# Fitting a minibinder to a basic endonuclease surface

This site, on an endonuclease from candidate-phyla bacteria, poses a problem of mixed chemistry. Lysines and arginines project from its helices, with a glutamate among them, while neighbouring strands expose tyrosines and a leucine. A binder must accommodate both charged groups and nonpolar surface.

Target sequence: MYYVYVIKSVGEDWYYVGLTNNVNKRLHQHNLAQSTSTKAHSPFKLIYSKSFTDRMSARDYEKFLKIHSNKEKLIKSLQIAEVAKW

Starting 66-residue minibinder: SEEERKRIAEELIDKIERLYDEYDHLKDEPEISDLFNKAFSAAEKADVETFKIYYDRLVEVLKERQ

Modelled complex:
């Protein structure tokens, strides 16, 4: 089981799209500043994850979300859904 | 044992995922993407020898292109 996940920097408007078989472990690793791709923007919170039965399906979705317009649409939809709960 | 195989697979997957995130800007390059696919496949099978071949080649290629 693989996951495409999105984390947001707590302190700034910065997002990272990742792929992992263990979201909790990988989020913890990002929050320990163990990745040079993300460490400058730590700490993070998880805002989205989607599960896949195999890595290649998750990989296709990761590529889809790394396209800027797709990522922005997802982020906007998550923000709207969160406000709607108020 | 199946438990040992799963522990090995988890360790290898963790190792390759750290590399995958480290070089996020290069992982879509065709040669690099193919090497990652092969390394992940070997990790899932707990095939330590095959994993090492692809992992070491990935480290070499990624450092060359960074």
């Amino acid at each position: 089981m693989y996951y495409v996940y999105v984390i947001k920097s707590v302190g700034e408007d910065w997002y990272y799209v990742g792929l992992t078989n263990n979201v909790n472990k990988r989020l913890h690793q990002h929050n320990l500043a163990q990745s040079t791709s993300t460490k400058a923007h730590s700490p993070f919170k998880l805002i989205y994850s989607k599960s896949f039965t195999d890595r290649m399906s998750a990989r296709d979705y990761e590529k889809f979300l790394k396209i800027h317009s797709n990522k922005e649409k997802l982020i906007k939809s998550l923000q709207i859904a969160e406000v709607a709960k108020w | 044992s199946e438990e040992e195989r799963k522990r090995i697979a988890e360790e290898l997957i963790d190792k390759i995922e750290r590399l995958y995130d480290e070089y996020d800007h290069l992982k879509d390059e065709p040669e690099i993407s193919d090497l990652f696919n092969k390394a992940f496949s070997a990790a899932e099978k707990a095939d330590v020898e095959t994993f090492k071949i692809y992992y070491d080649r990935l480290v070499e290629v990624l450092k060359e292109r960074q």

All complexes were modelled, and the binding outcomes are predictions drawn from them rather than measurements. Each round mutated the best design so far and was compared with it; mutations were discarded unless described as kept.

## Y20→H + N37→E

Binder Y20 hydrogen-bonded to target R59 and E62, while binder N37 bonded to R55 and lay against M56. With Y20→H + N37→E, contact was predicted to weaken sharply. No reliable pose emerged. Histidine may have fallen short of tyrosine's partners, but the mutations could not be separated.

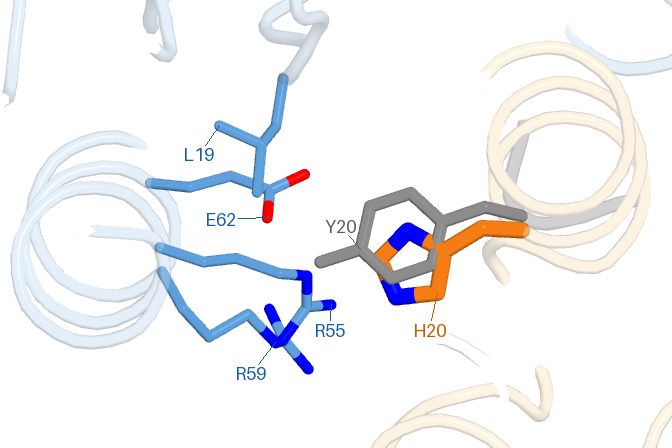
Y20→H near target R59 and E62, with the old side chain gray, the new one orange and target residues blue, as in all close-ups. These views use one predicted model apiece and draw its polar contacts as dashes; the discussion ignores those that don't recur across predictions.

## D14→N + D24→E

Binder D14 paired with target K25 and hydrogen-bonded to Q29; loop residue D24 touched target Y16 and paired with K66. The variant was predicted to bind far worse. Its placement was uncertain, although neutralizing D14 would necessarily have removed a salt bridge.

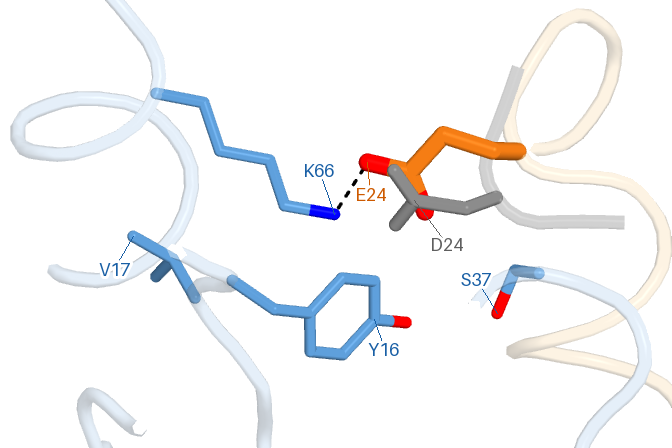
D24→E near target Y16 and K66.

## D14→A + E17→Q + D21→A + D24→S

Binder D14, D21 and D24 formed salt bridges with target K25, R26 and K66 respectively, and E17 hydrogen-bonded to target T20 and N21. These mutations seemed to diminish modelled affinity greatly. No dependable complex resulted, plausibly because so much complementary charge disappeared together.

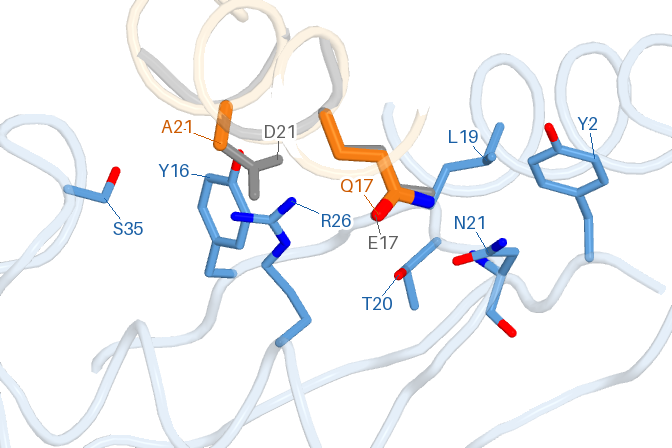
D21→A and E17→Q near target T20, N21 and R26, with the variant laid onto the earlier pose.

## D14→T + D21→E + D28→W + S33→V

Binder D14, D21 and D28 paired with target K25, R26 and R59 respectively, while S33 grazed R59. The computed verdict was impairment. The pose was again unresolved, leaving the removal of acids at 14 and 28 as only a possible cause.

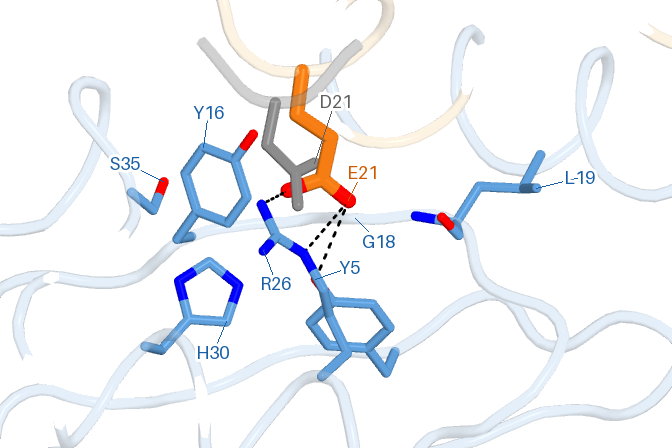
D21→E near target Y16, R26 and S35.

## I13→L + E17→F

In the binder's first helix, I13 scarcely reached target Y2 and N21, and E17 bonded to T20 and the N21 backbone. With both replaced, contact was expected to strengthen, and the pair was kept. L13 settled against target Y2 and N21, while F17 spread across Y2, L19, T20 and N21. Covering this partly nonpolar patch probably outweighed the lost hydrogen bonds.

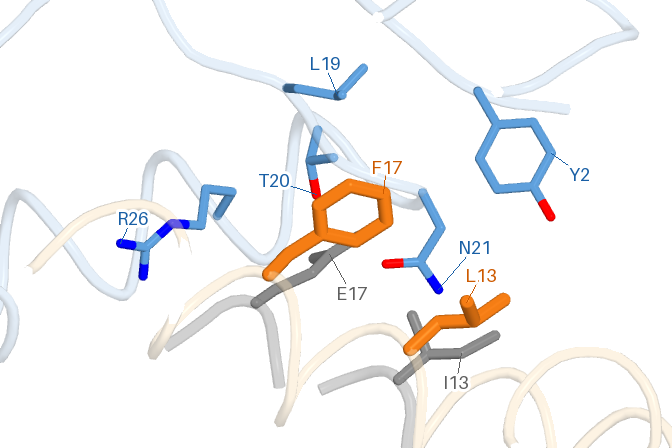
E17→F and I13→L near target Y2, L19, T20 and N21.

## S33→E + N37→D

In the binder's second helix, S33 now had no lasting contact, and N37 only brushed target R55 and M56. This variant bound better in the prediction and was kept. E33 formed salt bridges with target R59 and K63, and D37 with R55. Carboxylates apparently suited this row of positive charges.

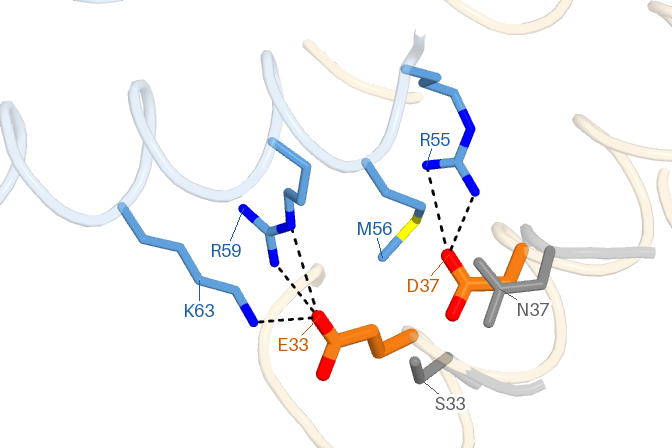
N37→D and S33→E near target R55, R59 and K63.

## D14→N + D37→H

Binder D14 engaged target K25 and Q29, and D37 paired with R55. The mutations seemed to lower predicted affinity. N14 barely reached target N21 and K25, and H37 rested against M56. Losing both salt bridges was the likely cost.

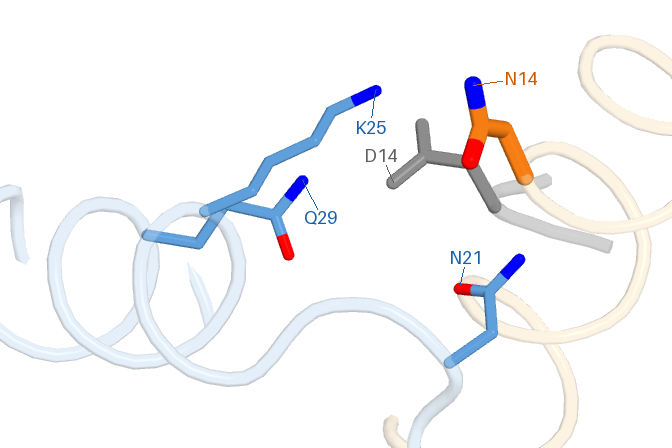
D14→N near target N21, K25 and Q29.

## D14→N + R18→E + D21→I + K27→R

Binder D14 paired with target K25, R18 leaned on Q29, and K27 paired with E62. Binder D21 bonded to target Y5, Y16, R26 and S37. The modelled verdict was severe impairment. N14 bonded to target N21, E18 found no stable partner, and R27 behaved like lysine. I21 merely touched target R26, suggesting that a hydrocarbon could not replace that polar network.

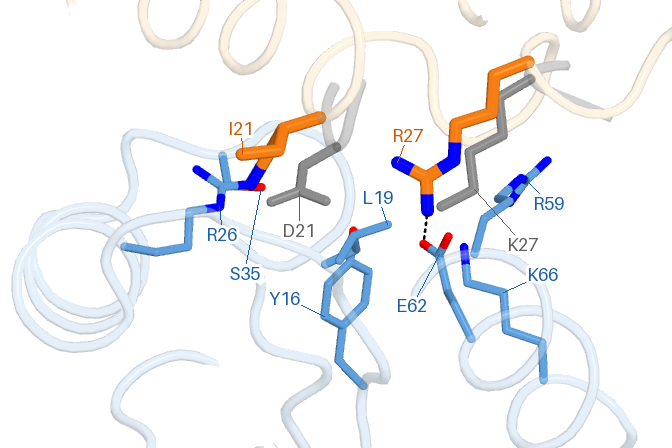
D21→I and K27→R near target Y16, R26 and E62.

## D14→S + K27→Y

Binder D14 held target K25 and Q29; K27 paired with target E62 but sat near the like charges of R59 and K66. With these mutations, contact was expected to weaken greatly. Both salt bridges were forfeited, but without a trustworthy pose the cause stayed open.

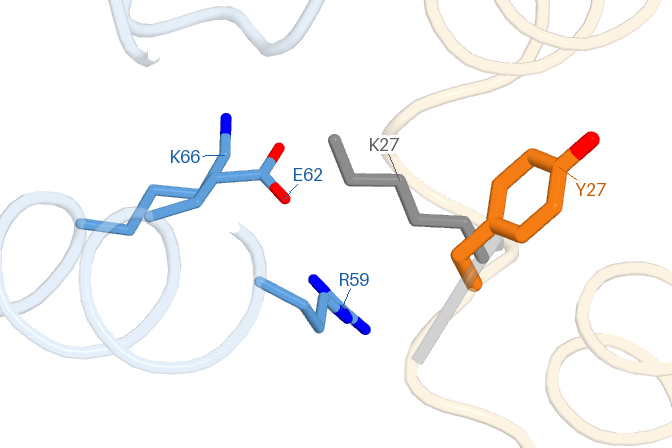
K27→Y near target R59, E62 and K66, with the variant laid onto the earlier pose.

## D14→T + E22→Q

Binder D14 paired with target K25, and E22 hydrogen-bonded to T36. The variant probably bound worse, according to the model. Neither replacement held a contact, and binder D21 lost its bonds to target Y5 and Y16, suggesting that the loosening spread along the helix.

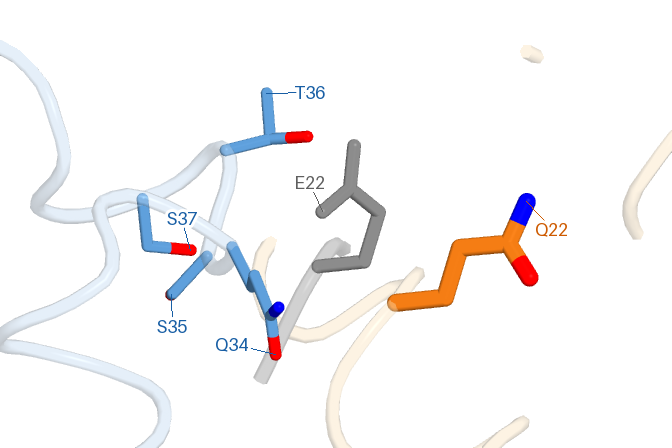
E22→Q near target S35, T36 and S37.

## L13→A + F17→W

Binder L13 and F17 together covered the patch around target Y2 and N21. Changing both seemed to reduce computed affinity. A13 lost contact, and although W17 retained phenylalanine's partners, the pose shifted and the binder's links from D14 to target K25 and from Y20 to R59 broke. The redistributed bulk may have reseated the helix.

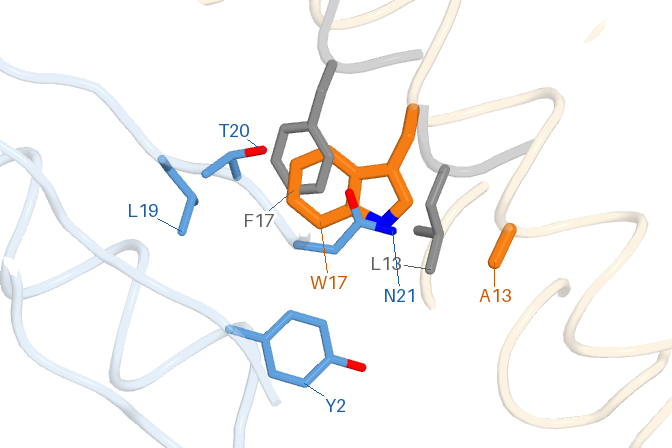
F17→W and L13→A near target Y2, L19 and N21.

## F17→S + E22→T + D37→Q + E44→A

Binder F17 covered the target's Y2–L19 patch, E22 bonded to T36, D37 paired with R55, and E44 bonded to Y2. The predicted verdict was a large impairment. S17, T22 and Q37 made hydrogen bonds to target N21, S37 and R55 respectively, while A44 hardly reached Y2. These bonds apparently could not repay the lost packing and charge.

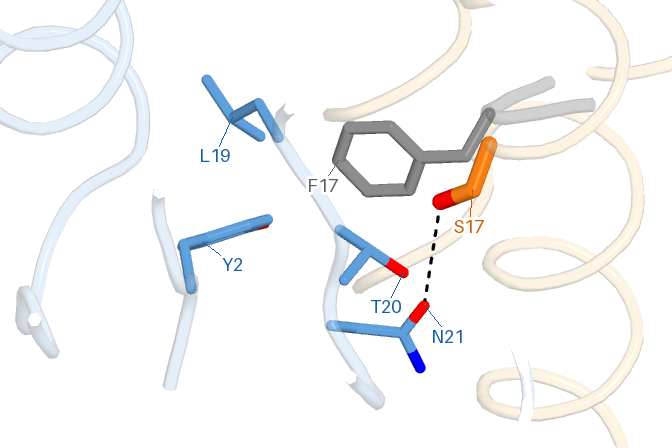
F17→S near target Y2, L19 and N21.

## I16→V + F17→Y

Binder I16 had no steady target contact, whereas F17 touched target Y2, L19, T20 and N21. After these mutations, contact was predicted to weaken sharply. V16 remained uninvolved, and Y17 lost target Y2. The hydroxyl may have fitted poorly, or valine may have disturbed the binder itself; the contacts did not explain so large a drop.

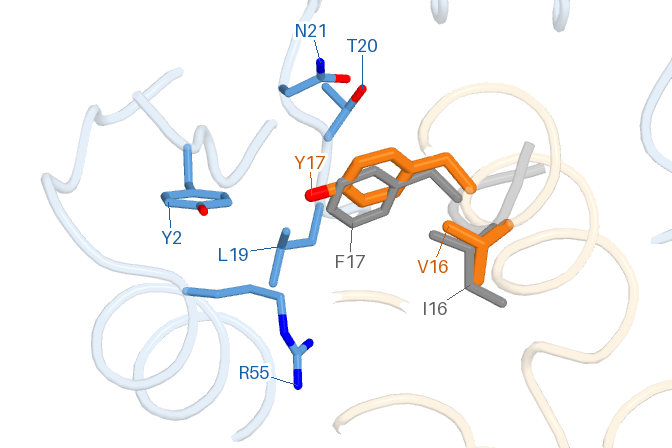
F17→Y and I16→V near target Y2, L19 and T20.

## E33→V + E44→Y

Binder E33 bridged target R59 and K63, and E44 bonded to Y2. This variant was expected to bind worse. V33 lost contact, Y44 only skimmed target Y2, and binder Y20 released target E62. Both glutamates had probably helped to secure the second helix.

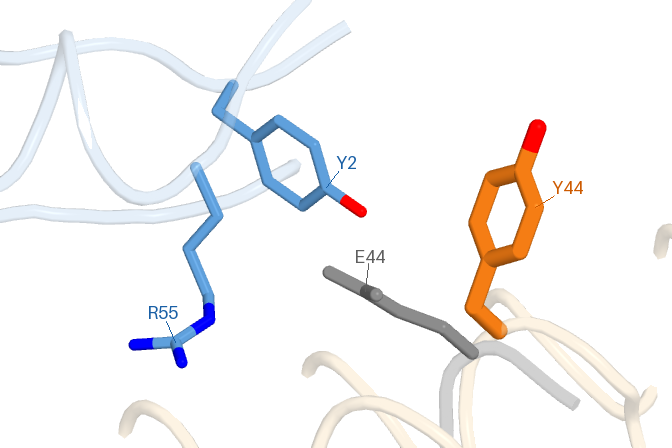
E44→Y near target Y2 and R55.

## D21→H + E33→R

Binder D21 paired with target R26 within its hydrogen-bond network, and E33 paired with R59 and K63. The mutations seemed to cut modelled affinity drastically. H21 touched target R26 and bonded to the L19 backbone, but made no salt bridge. R33 faced target R59 and K63, presumably turning attraction into repulsion.

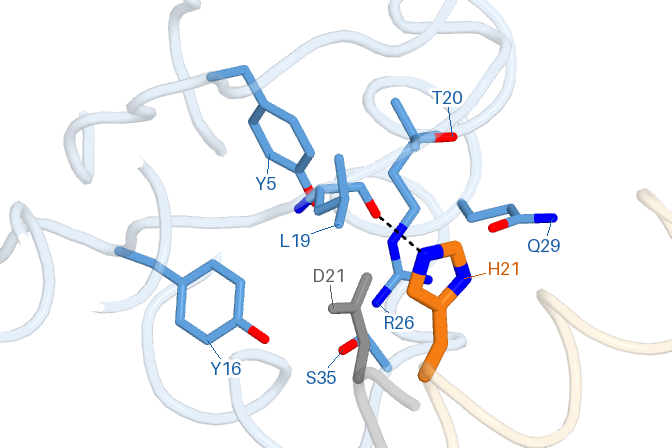
D21→H near target Y16, L19 and R26.

## F17→E + D37→N

Binder F17 lay over target Y2 and L19, and D37 paired with R55. The computed verdict was essentially no change, so the best design so far stood. E17 bonded to target T20 and N21, while N37 bonded to R55 and touched M56. Polar contacts apparently compensated, so neither F17 nor D37 looked indispensable.

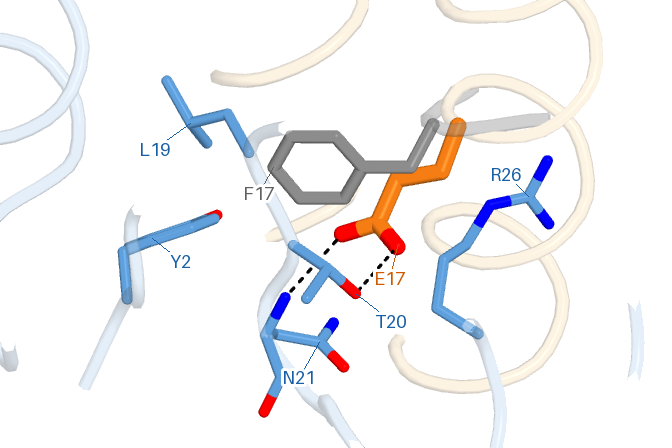
F17→E near target T20, N21 and R26.

## E22→Q + K27→R

Binder E22 bonded to target T36, and K27 paired with E62. With both changed, contact was predicted to weaken. Q22 barely met target T36, while R27 preserved lysine's attraction and repulsions. The lost T36 bonds were one plausible cause; binder Y20 and D24 also lost packing.

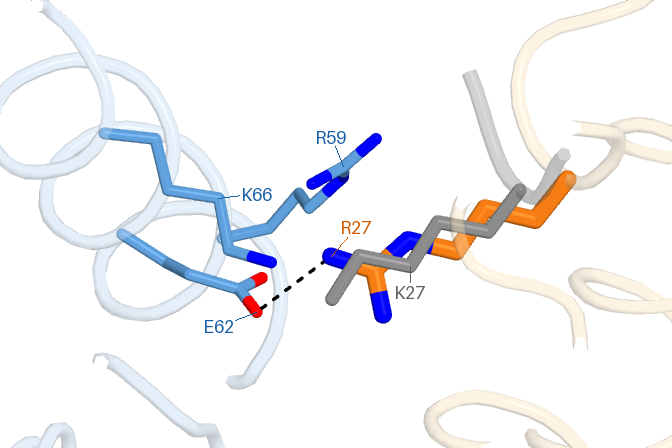
K27→R near target R59, E62 and K66.

## R18→D + D21→E + D24→V + K27→V

Binder R18 leaned on target Q29, and D21 engaged Y5, Y16, R26 and S37. In the binder's loop, D24 paired with target K66 and K27 with E62, but each also neighboured like charge. The variant was predicted to bind better, and all four mutations were kept.

D18 formed salt bridges with target K25 and R26, apparently taking over from binder D14 and D21. D14 now bonded to target N21, and E21 to Y16 and S35. V24 rested against target Y16, while V27 bonded through its backbone to R59. A well-placed acid and less loop repulsion may both have helped, though no mutation could be credited alone.

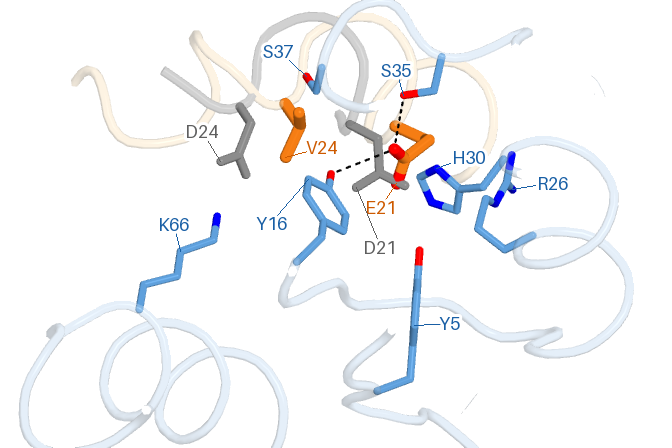
D21→E and D24→V near target Y16, R26 and S35.

## F17→L + V24→R

Binder F17 spanned target Y2, L19, T20 and N21, and V24 touched Y16. These mutations seemed to diminish predicted affinity greatly. L17 lost target Y2 and L19. R24 gained hydrogen bonds and a salt bridge to target E62, but approached K66. Reduced coverage and renewed repulsion probably outweighed those gains.

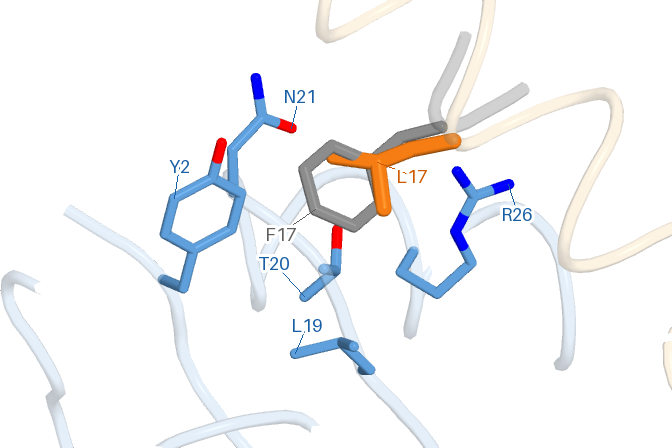
F17→L near target Y2, L19, T20 and N21.

## The resulting complex

The best design overall carried I13→L + E17→F + R18→D + D21→E + D24→V + K27→V + S33→E + N37→D. It had a confidently modelled interface and was predicted to bind far better than the start.

Its sequence: SEEERKRIAEELLDKIFDLYEEYVHLVDEPEIEDLFDKAFSAAEKADVETFKIYYDRLVEVLKERQ

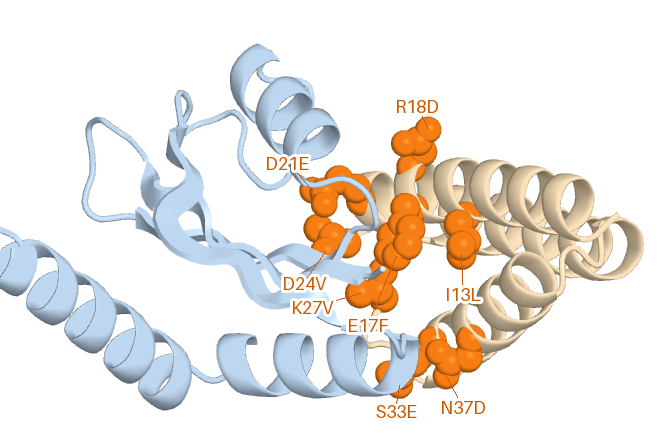
The whole final complex, with the target pale blue, the binder pale orange and side chains differing from the start as orange spheres.

## What this target wants

The predictions favored acids facing the target's positive charges: binder D18 at K25 and R26, D28 at R59, E33 at R59 and K63, and D37 at R55. They also favored hydrogen-bonding side chains, with binder D14 at target N21, Y20 at R59 and E62, E21 at Y16 and S35, and E44 at Y2.

Phenylalanine at binder 17 covered the target's Y2–L19 patch, although glutamate was a workable alternative alongside N37. Binder F40 lay against target R55, and neutral valines at 24 and 27 suited a loop facing mixed charges.

The predictions disfavored variants that neutralized binder 14, 21 or 22, placed arginine at 24 or 33, or put serine, leucine, tyrosine or tryptophan at 17. Because mutations always came in groups, these preferences remained inferences about combinations.